Client: The target is a glutaredoxin domain-containing protein from Caudoviricetes: MVKVYSKYNCKNCKQVKRLLKFSEIDYVEINVEDNEEAFKYVKEELGFSNLPVIVAQDVEPFEFNSIKVNEFVKSHAHG

The starting design is an antibody Fv: VH: QITLKESGPTLVKPTQTLTLTCTFSGFSLTTKFMGVSWIRQPPGKALEWLASILWNDVIQYNPSLKSRLTVTKDTSKNQVVLTMTNMDPVDTATYYCARRDKMLLDYWGQGTLVTVSS VL: DIQMTQSPSSLSTSVGDRVTITCRASQDIEDALAWYQQKPGKAPKLLIYDATSLQSGVASRFSGSGSGTDFTFTISSLQPEDVATYFCQQYYGSHWTFGQGTKLEIK

In silico complex, binder last:
Amino acid sequence: MVKVYSKYNCKNCKQVKRLLKFSEIDYVEINVEDNEEAFKYVKEELGFSNLPVIVAQDVEPFEFNSIKVNEFVKSHAHG
Amino acid sequence: QITLKESGPTLVKPTQTLTLTCTFSGFSLTTKFMGVSWIRQPPGKALEWLASILWNDVIQYNPSLKSRLTVTKDTSKNQVVLTMTNMDPVDTATYYCARRDKMLLDYWGQGTLVTVSS
Amino acid sequence: DIQMTQSPSSLSTSVGDRVTITCRASQDIEDALAWYQQKPGKAPKLLIYDATSLQSGVASRFSGSGSGTDFTFTISSLQPEDVATYFCQQYYGSHWTFGQGTKLEIK
Repeated sequence: MVKVYSKYNCKNCKQVKRLLKFSEIDYVEINVEDNEEAFKYVKEELGFSNLPVIVAQDVEPFEFNSIKVNEFVKSHAHG
Repeated sequence: QITLKESGPTLVKPTQTLTLTCTFSGFSLTTKFMGVSWIRQPPGKALEWLASILWNDVIQYNPSLKSRLTVTKDTSKNQVVLTMTNMDPVDTATYYCARRDKMLLDYWGQGTLVTVSS
Repeated sequence: DIQMTQSPSSLSTSVGDRVTITCRASQDIEDALAWYQQKPGKAPKLLIYDATSLQSGVASRFSGSGSGTDFTFTISSLQPEDVATYFCQQYYGSHWTFGQGTKLEIK
């Protein structure tokens, strides 16, 4: 299961979600502004401050980085 | 200056395969989140999205036409090629290529009219 | 696939009038909707993206509103150069679709 941690009014979050949808990569969105546990997980446990954060079983969690997003999509996309 | 141009045959017989080339300048398909889309429009009718190919080699096709479509890219030549098999008179349309910047079709070629006649 | 239903199919109105065109998606597409202008013999031109955002270089008389399934395109004061066909387009998922278009003419 791919999890995308996001917030409201986040351009990078919107861009990444749309790329995942276009690539037919299923994901669950977790908005950290609506979920205190998710905010703490991302900020305190993972130590990330740049959204979106992607968590999946087969990769290390990562915060927004266009290179890592590209690599993730290439390895998970249905072509 | 960003430009795209469609090239290929303007007349095709039924059952033949159409091959169109989109040659573009002012951007590269190596740029992250960049892509090229193919769209067609029968005379006087609605636009129909055919396919998109992205910088990261992700390709999506219109599901009603997927068995007939192939899109490839040559990043070094700034070209994207559309192949559509088994052409029929109902496929007569103007074919456009457009830059896909993230999800937006912000620059379009002038289009090329392809007529399919028996 | 997500179907886009556009209305009206044609519209004839006067210079200076307010023009309203609607587009409805068959499912929730959030704000993943664009509006295009197409003049005869020309390629479409992107006017509005993300339902409400004005593309660079586009006149401020054009605007868009809505989210989810119901979207509206507005020309606040019609100009002679606005005679065209207008299309909505969704880009929510992996398969993109356009509305059938609205032909706008001046009386």

How does it sit?

Consultant: Its heavy chain (HC) and light chain (LC), each numbered sequentially, meet a mostly helical surface. HC Ser52, Leu54, Val58, Gln60 and Arg100 gather around target Phe22, together with LC Ser94 and Trp96. HC Phe33 and Trp55 cover target Leu19, while LC Asp31 and Asp50 form salt bridges with target Lys14 and Arg18. All structures and binding outcomes here are computed predictions, not measurements.

Client: What happens with methionine in place of HC Gln60 and leucine in place of LC Trp96?

Consultant: Predicted affinity decreases sharply. In the parent, meaning the best design so far, both residues touch target Phe22, and the glutamine hydrogen-bonds to its backbone. This design has no reliable pose. Losing either the polar amide or the broad aromatic ring could be responsible.

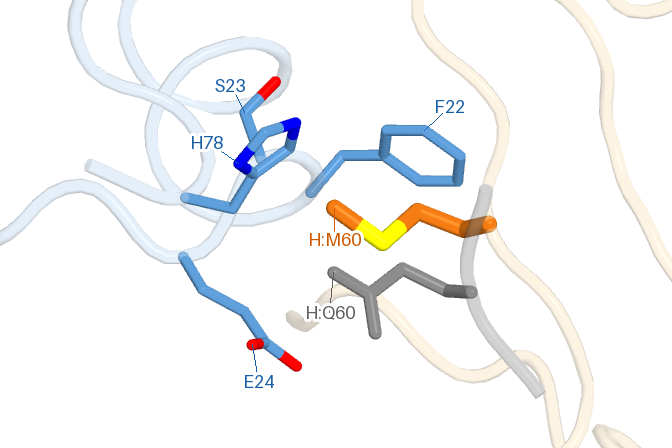
Methionine (orange) in place of HC Gln60 (gray), with target Phe22, Ser23, Glu24 and His78 in blue. Only one of the repeated predictions is pictured each time, with dashes for its possible hydrogen bonds; the description keeps to bonds found in a majority of the models.

Client: And valine in place of LC Gly93, in CDR-L3?

Consultant: That is predicted to destabilize the complex severely. The glycine only grazes target Lys21 and Phe22, yet with valine no convincing pose emerges. The loop may need glycine's backbone freedom or lack room for a branched side chain.

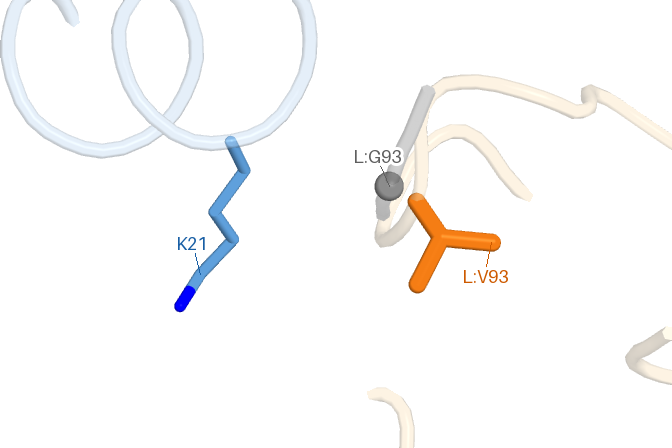
Valine in place of LC Gly93, overlaid on the parent's pose near target Lys21.

Client: What about proline in place of HC Lys32, in CDR-H1?

Consultant: It is expected to enhance affinity, and this design becomes the parent. Lysine rests against target Ser66 and Ile67, whereas proline keeps only Ser66. Elsewhere, LC Tyr92 gains a hydrogen bond to target Lys21. The local contacts don't explain the gain, though proline may steady the loop.

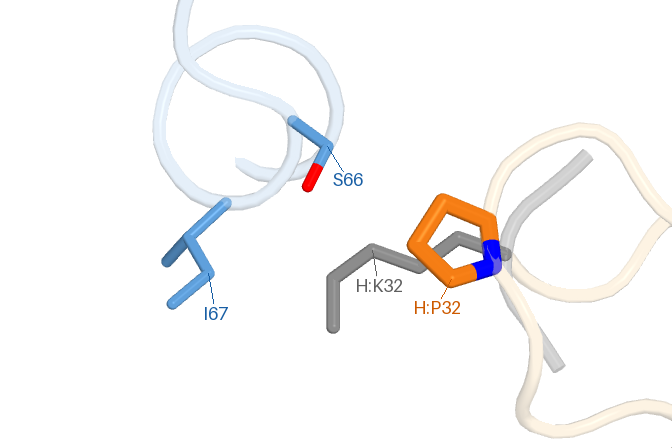
Proline in place of HC Lys32, beside target Ser66 and Ile67.

Client: Leucine in place of HC Val58, with arginine in place of HC Gln60?

Consultant: Predicted affinity is essentially unchanged, so the parent stays. Leucine touches target Phe22 and Ser23 as valine does. Arginine keeps the bond to Phe22's backbone, adds others to the backbones of target Ser23 and His78, and forms a salt bridge with target Glu24. The cost of shedding water may offset these additions.

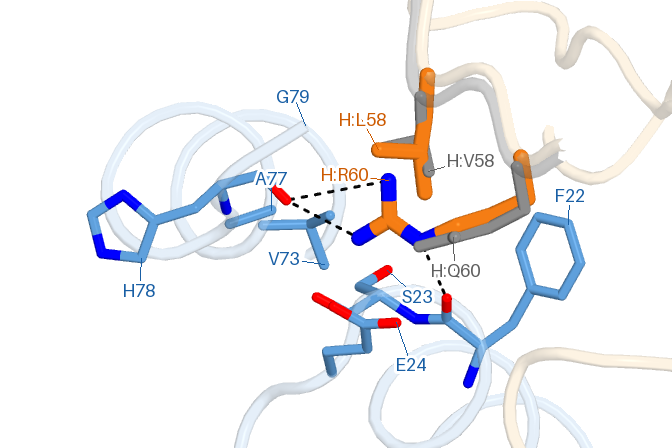
Leucine in place of HC Val58 and arginine in place of HC Gln60, near target Phe22, Ser23, Glu24 and His78.

Client: How does isoleucine in place of HC Lys102 fare?

Consultant: Binding is predicted to stay level, and the change is set aside. Either side chain lies against target Gln15, suggesting that this CDR-H3 contact needs no positive charge.

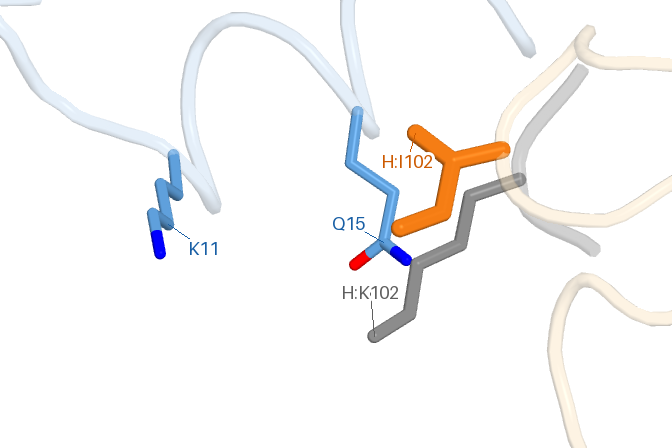
Isoleucine in place of HC Lys102, near target Lys11 and Gln15.

Client: And isoleucine in place of LC Asp31, in CDR-L1?

Consultant: This is expected to reduce affinity greatly. Aspartate pairs with target Lys14 and Arg18, and with isoleucine the antibody cannot be placed with confidence. A hydrocarbon side chain probably leaves those neighboring positive charges poorly compensated.

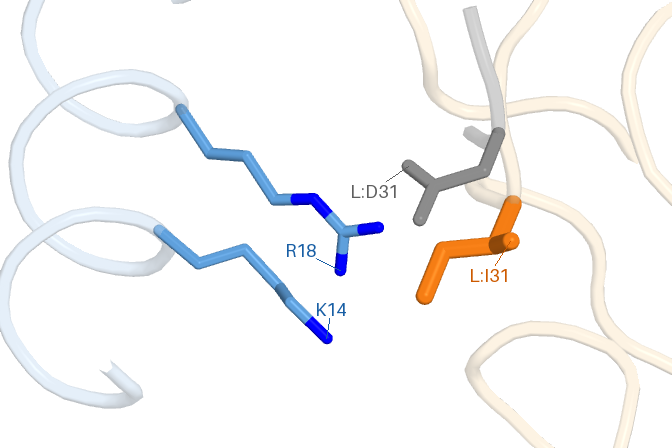
Isoleucine in place of LC Asp31, with target Lys14 and Arg18.

Client: What about tyrosine in place of HC Ser52, plus aspartate in place of LC Ala32?

Consultant: The pair is predicted to diminish binding drastically. In the parent, the serine adjoins target Phe22 and the alanine brushes target Arg18, but the new design lacks a dependable pose. Tyrosine might crowd Phe22, or aspartate might repel the nearby LC acids; their effects cannot be separated.

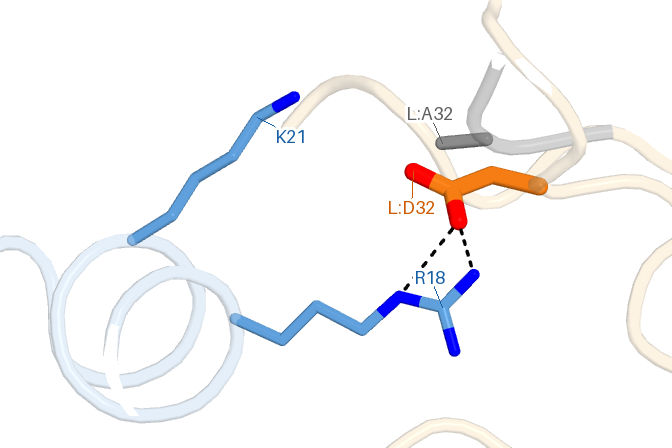
Aspartate in place of LC Ala32, with target Arg18 and Lys21.

Client: Phenylalanine in place of HC Trp55, with tyrosine in place of LC Ser94?

Consultant: Predicted affinity decreases. Phenylalanine keeps tryptophan's contact with target Asn70 but not Leu19. Tyrosine still meets target Phe22 and Glu24, without serine's hydrogen bond to Glu24. HC Gln60 picks up a bond to that glutamate, but HC Asn56 leaves target Lys74 and LC Tyr92 loses its bond to target Lys21. Either change could underlie the decline.

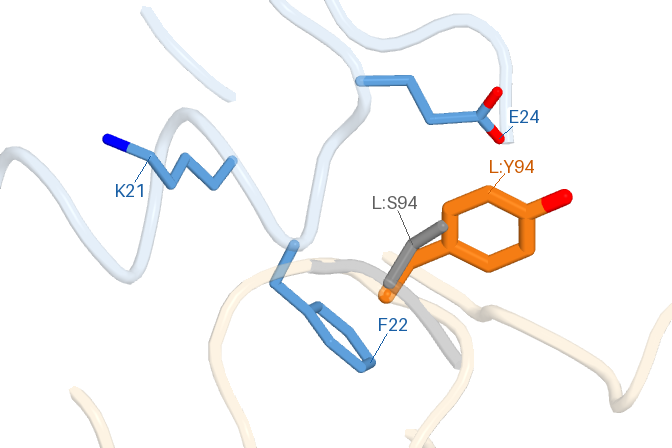
Tyrosine in place of LC Ser94, near target Lys21, Phe22 and Glu24.

Client: What of glutamate in place of HC Asn56 and proline in place of LC His95?

Consultant: Together they are predicted to destabilize the complex strongly. Glutamate trades asparagine's packing against target Lys74 for a backbone hydrogen bond and touches target Asn70. Proline loses histidine's faint contact with target Glu24. HC Trp49 reaches target Phe22 and HC Trp55 gains hydrogen bonds, but HC Ser52 and Leu54 leave Phe22, and HC Phe33 leaves target Leu19. That disturbed hydrophobic packing may be the cost.

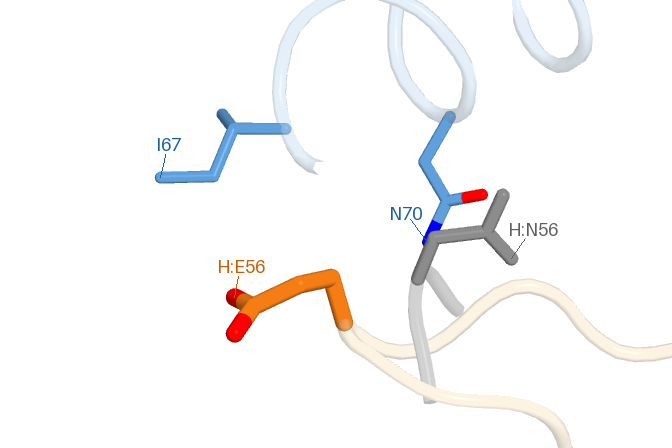
Glutamate in place of HC Asn56, with the parent overlaid on the new pose near target Ile67 and Asn70.

Client: And phenylalanine in place of LC Tyr92?

Consultant: No real shift in affinity is expected, so tyrosine stays. The ring still leans on target Lys21, and the lost hydrogen bond appears dispensable.

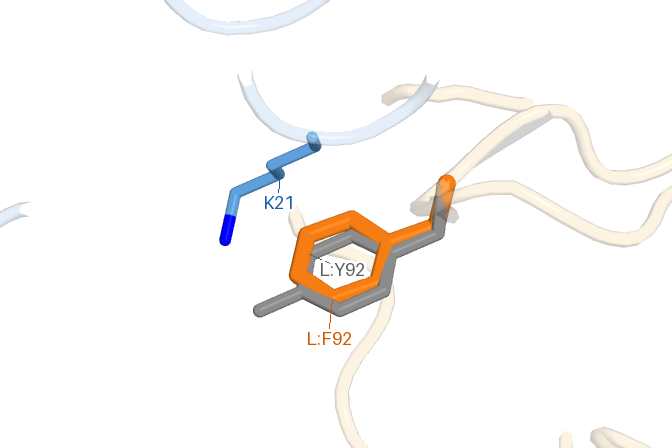
Phenylalanine in place of LC Tyr92, beside target Lys21.

Client: What about glutamate in place of HC Asn56 with valine in place of HC Arg100?

Consultant: Predicted affinity increases, and both changes join HC Pro32 in the new parent. Glutamate keeps the contact with target Lys74, whose charge may suit it, and adds target Val73. Valine gives up arginine's contact with target Phe22, and LC Tyr92 loses its bond to target Lys21. A less positive binder may suit this lysine-rich surface, though neither change is isolated. Glutamate is evidently acceptable here, which casts suspicion on its earlier pairing with LC Pro95.

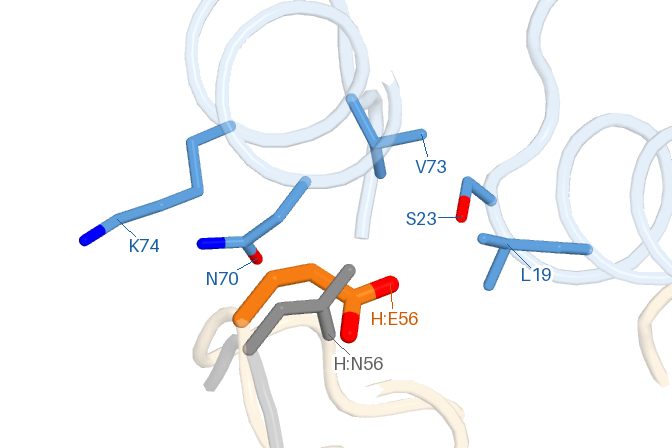
Glutamate in place of HC Asn56, near target Asn70, Val73 and Lys74.

Client: Serine in place of HC Trp55, in CDR-H2?

Consultant: That is predicted to boost binding, and it is carried into the parent. Tryptophan lies against target Leu19 and Asn70 and hydrogen-bonds to the latter; serine keeps just the bond. Meanwhile, HC Pro32 gains target Ile67 and Asn70, and HC Phe33 gains target Val16. Removing bulk seems to let CDR-H1 settle closer to the helices.

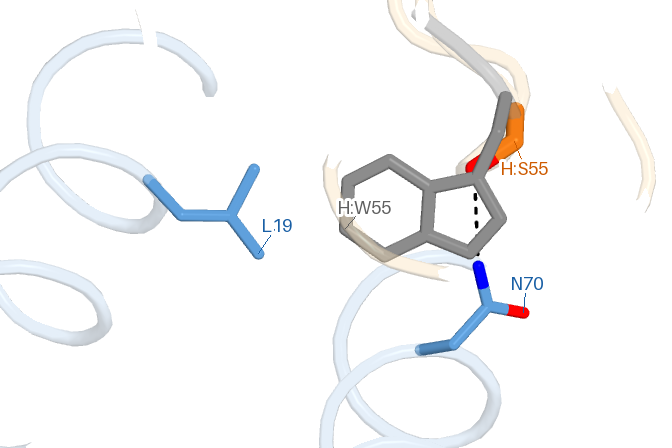
Serine in place of HC Trp55, with target Leu19 and Asn70.

Client: How about methionine in place of HC Phe33?

Consultant: Predicted affinity holds steady, and the parent is retained. Methionine preserves the contacts with target Gln15, Val16 and Leu19, dropping only Ser66. A flexible hydrophobic chain can apparently stand in for the ring.

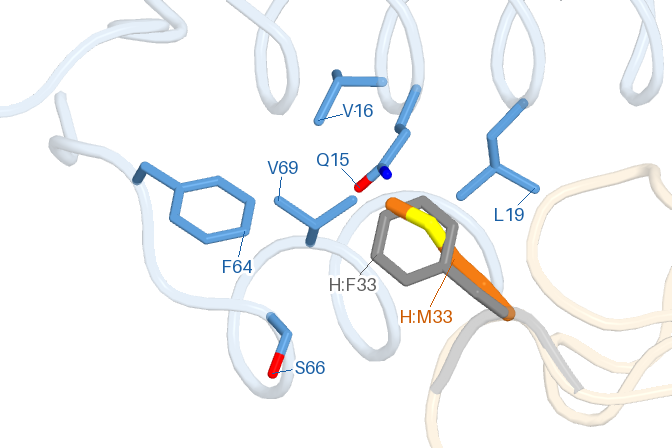
Methionine in place of HC Phe33, near target Gln15, Val16, Leu19 and Ser66.

Client: And lysine in place of HC Gln60?

Consultant: The complex is predicted to be about as stable, so glutamine remains. Lysine still touches target Phe22, reaches Ser23 and forms a salt bridge with Glu24. However, the hydrogen bond to Phe22's backbone disappears, as does that from LC Ser94 to Glu24, plausibly an even trade.

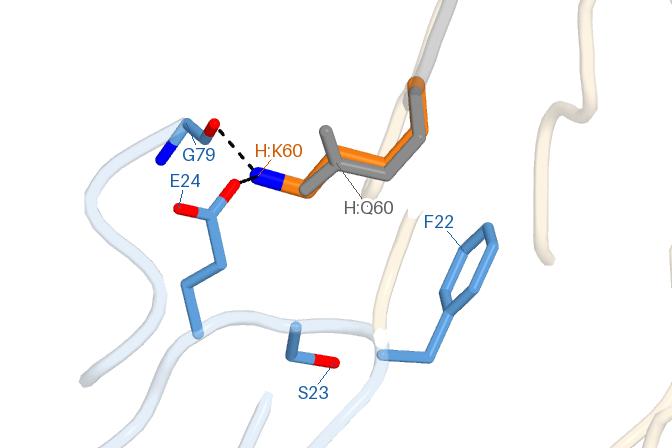
Lysine in place of HC Gln60, near target Phe22, Ser23 and Glu24.

Client: Lysine in place of HC Phe33, together with tryptophan in place of HC Gln60?

Consultant: This design is expected to reduce affinity steeply. Phenylalanine's packing against target Gln15, Val16, Leu19 and Ser66 gives way to a hydrogen bond with Gln15. Tryptophan spreads over target Phe22, Ser23, Glu24, His78 and Gly79 but lacks glutamine's backbone bond. Putting a charge at a hydrophobic patch is a plausible cause, although tryptophan may contribute.

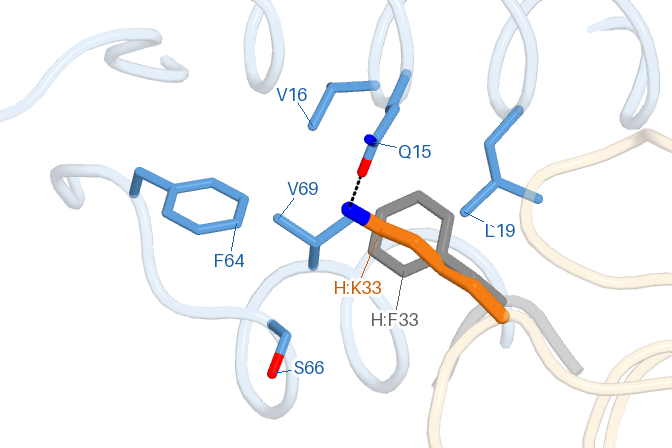
Lysine in place of HC Phe33, near target Gln15, Val16, Leu19 and Ser66.

Client: What does leucine in place of HC Met103 do?

Consultant: It leaves predicted binding much the same and is not kept. Methionine spans target Arg18, Leu19 and Phe22 from CDR-H3. The shorter leucine misses Leu19, apparently at little cost.

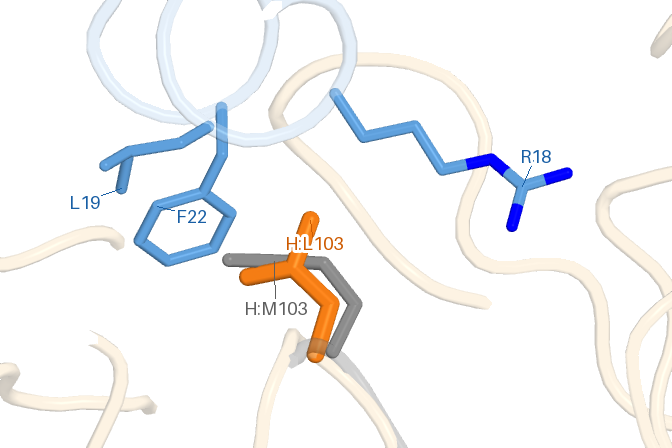
Leucine in place of HC Met103, with target Arg18, Leu19 and Phe22.

Client: And leucine in place of LC Tyr92?

Consultant: Expected affinity is comparable, so the parent stands. There, tyrosine both rests on target Lys21 and hydrogen-bonds to it. Leucine hardly reaches that lysine, but LC Glu30 forms a salt bridge with it, which may compensate.

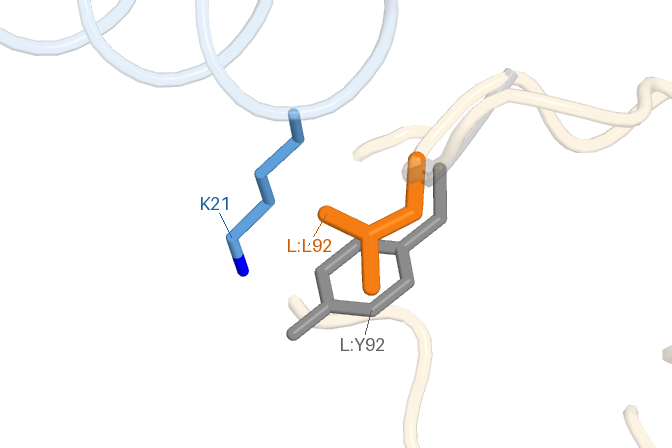
Leucine in place of LC Tyr92, near target Lys21.

Client: What about isoleucine in place of HC Val58?

Consultant: Predicted affinity stays about level, and valine is retained. Isoleucine keeps target Phe22 and Ser23 and extends to Val73 and Ala77, but those added contacts bring no evident benefit.

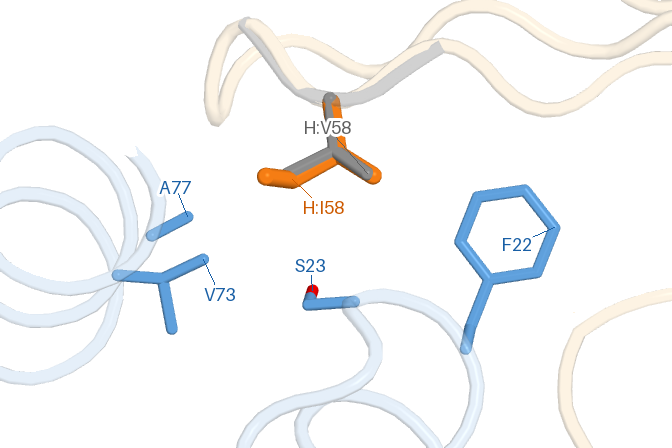
Isoleucine in place of HC Val58, with target Phe22, Ser23, Val73 and Ala77.

Client: Which design ranks highest overall?

Consultant: The one with proline in place of HC Lys32, serine in place of HC Trp55, glutamate in place of HC Asn56 and valine in place of HC Arg100. Its predicted affinity is far above the starting design's, and its interface is modelled with confidence.

Its sequence is: VH: QITLKESGPTLVKPTQTLTLTCTFSGFSLTTPFMGVSWIRQPPGKALEWLASILSEDVIQYNPSLKSRLTVTKDTSKNQVVLTMTNMDPVDTATYYCARVDKMLLDYWGQGTLVTVSS VL: DIQMTQSPSSLSTSVGDRVTITCRASQDIEDALAWYQQKPGKAPKLLIYDATSLQSGVASRFSGSGSGTDFTFTISSLQPEDVATYFCQQYYGSHWTFGQGTKLEIK

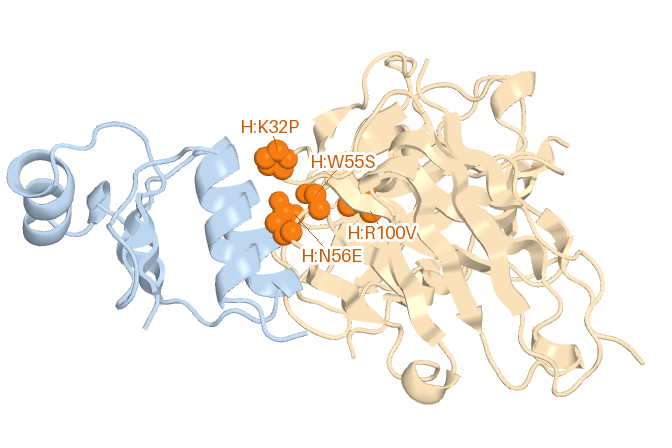
The whole final complex, with the target pale blue, the binder pale orange and side chains that differ from the start as orange spheres.

Client: So what does this target want from a binder?

Consultant: The predictions favor a snug enclosure for target Phe22, including HC Ser52, Leu54, Val58 and Met103 and LC Trp96, alongside acidic LC Asp31 and Asp50 facing target Lys14 and Arg18. They also favor a hydrophobic side chain, phenylalanine or methionine, at HC position 33 over target Val16 and Leu19. Near target Asn70, they prefer proline at HC 32 and a small hydrogen-bonding residue at HC 55, with glutamate at HC 56 favored in combination with valine at HC 100.

There is latitude for aliphatic residues at HC 58, 102 and 103, long polar ones at HC 60, and phenylalanine or leucine at LC 92, though extra contacts alone need not raise predicted affinity. The predictions argue against a hydrophobic replacement for LC Asp31 or a branched one for LC Gly93. Less certainly, since these changes come paired with others, they discourage bulk at HC 52, charge at HC 33 or LC 32, proline at LC 95 and a smaller side chain at LC 96.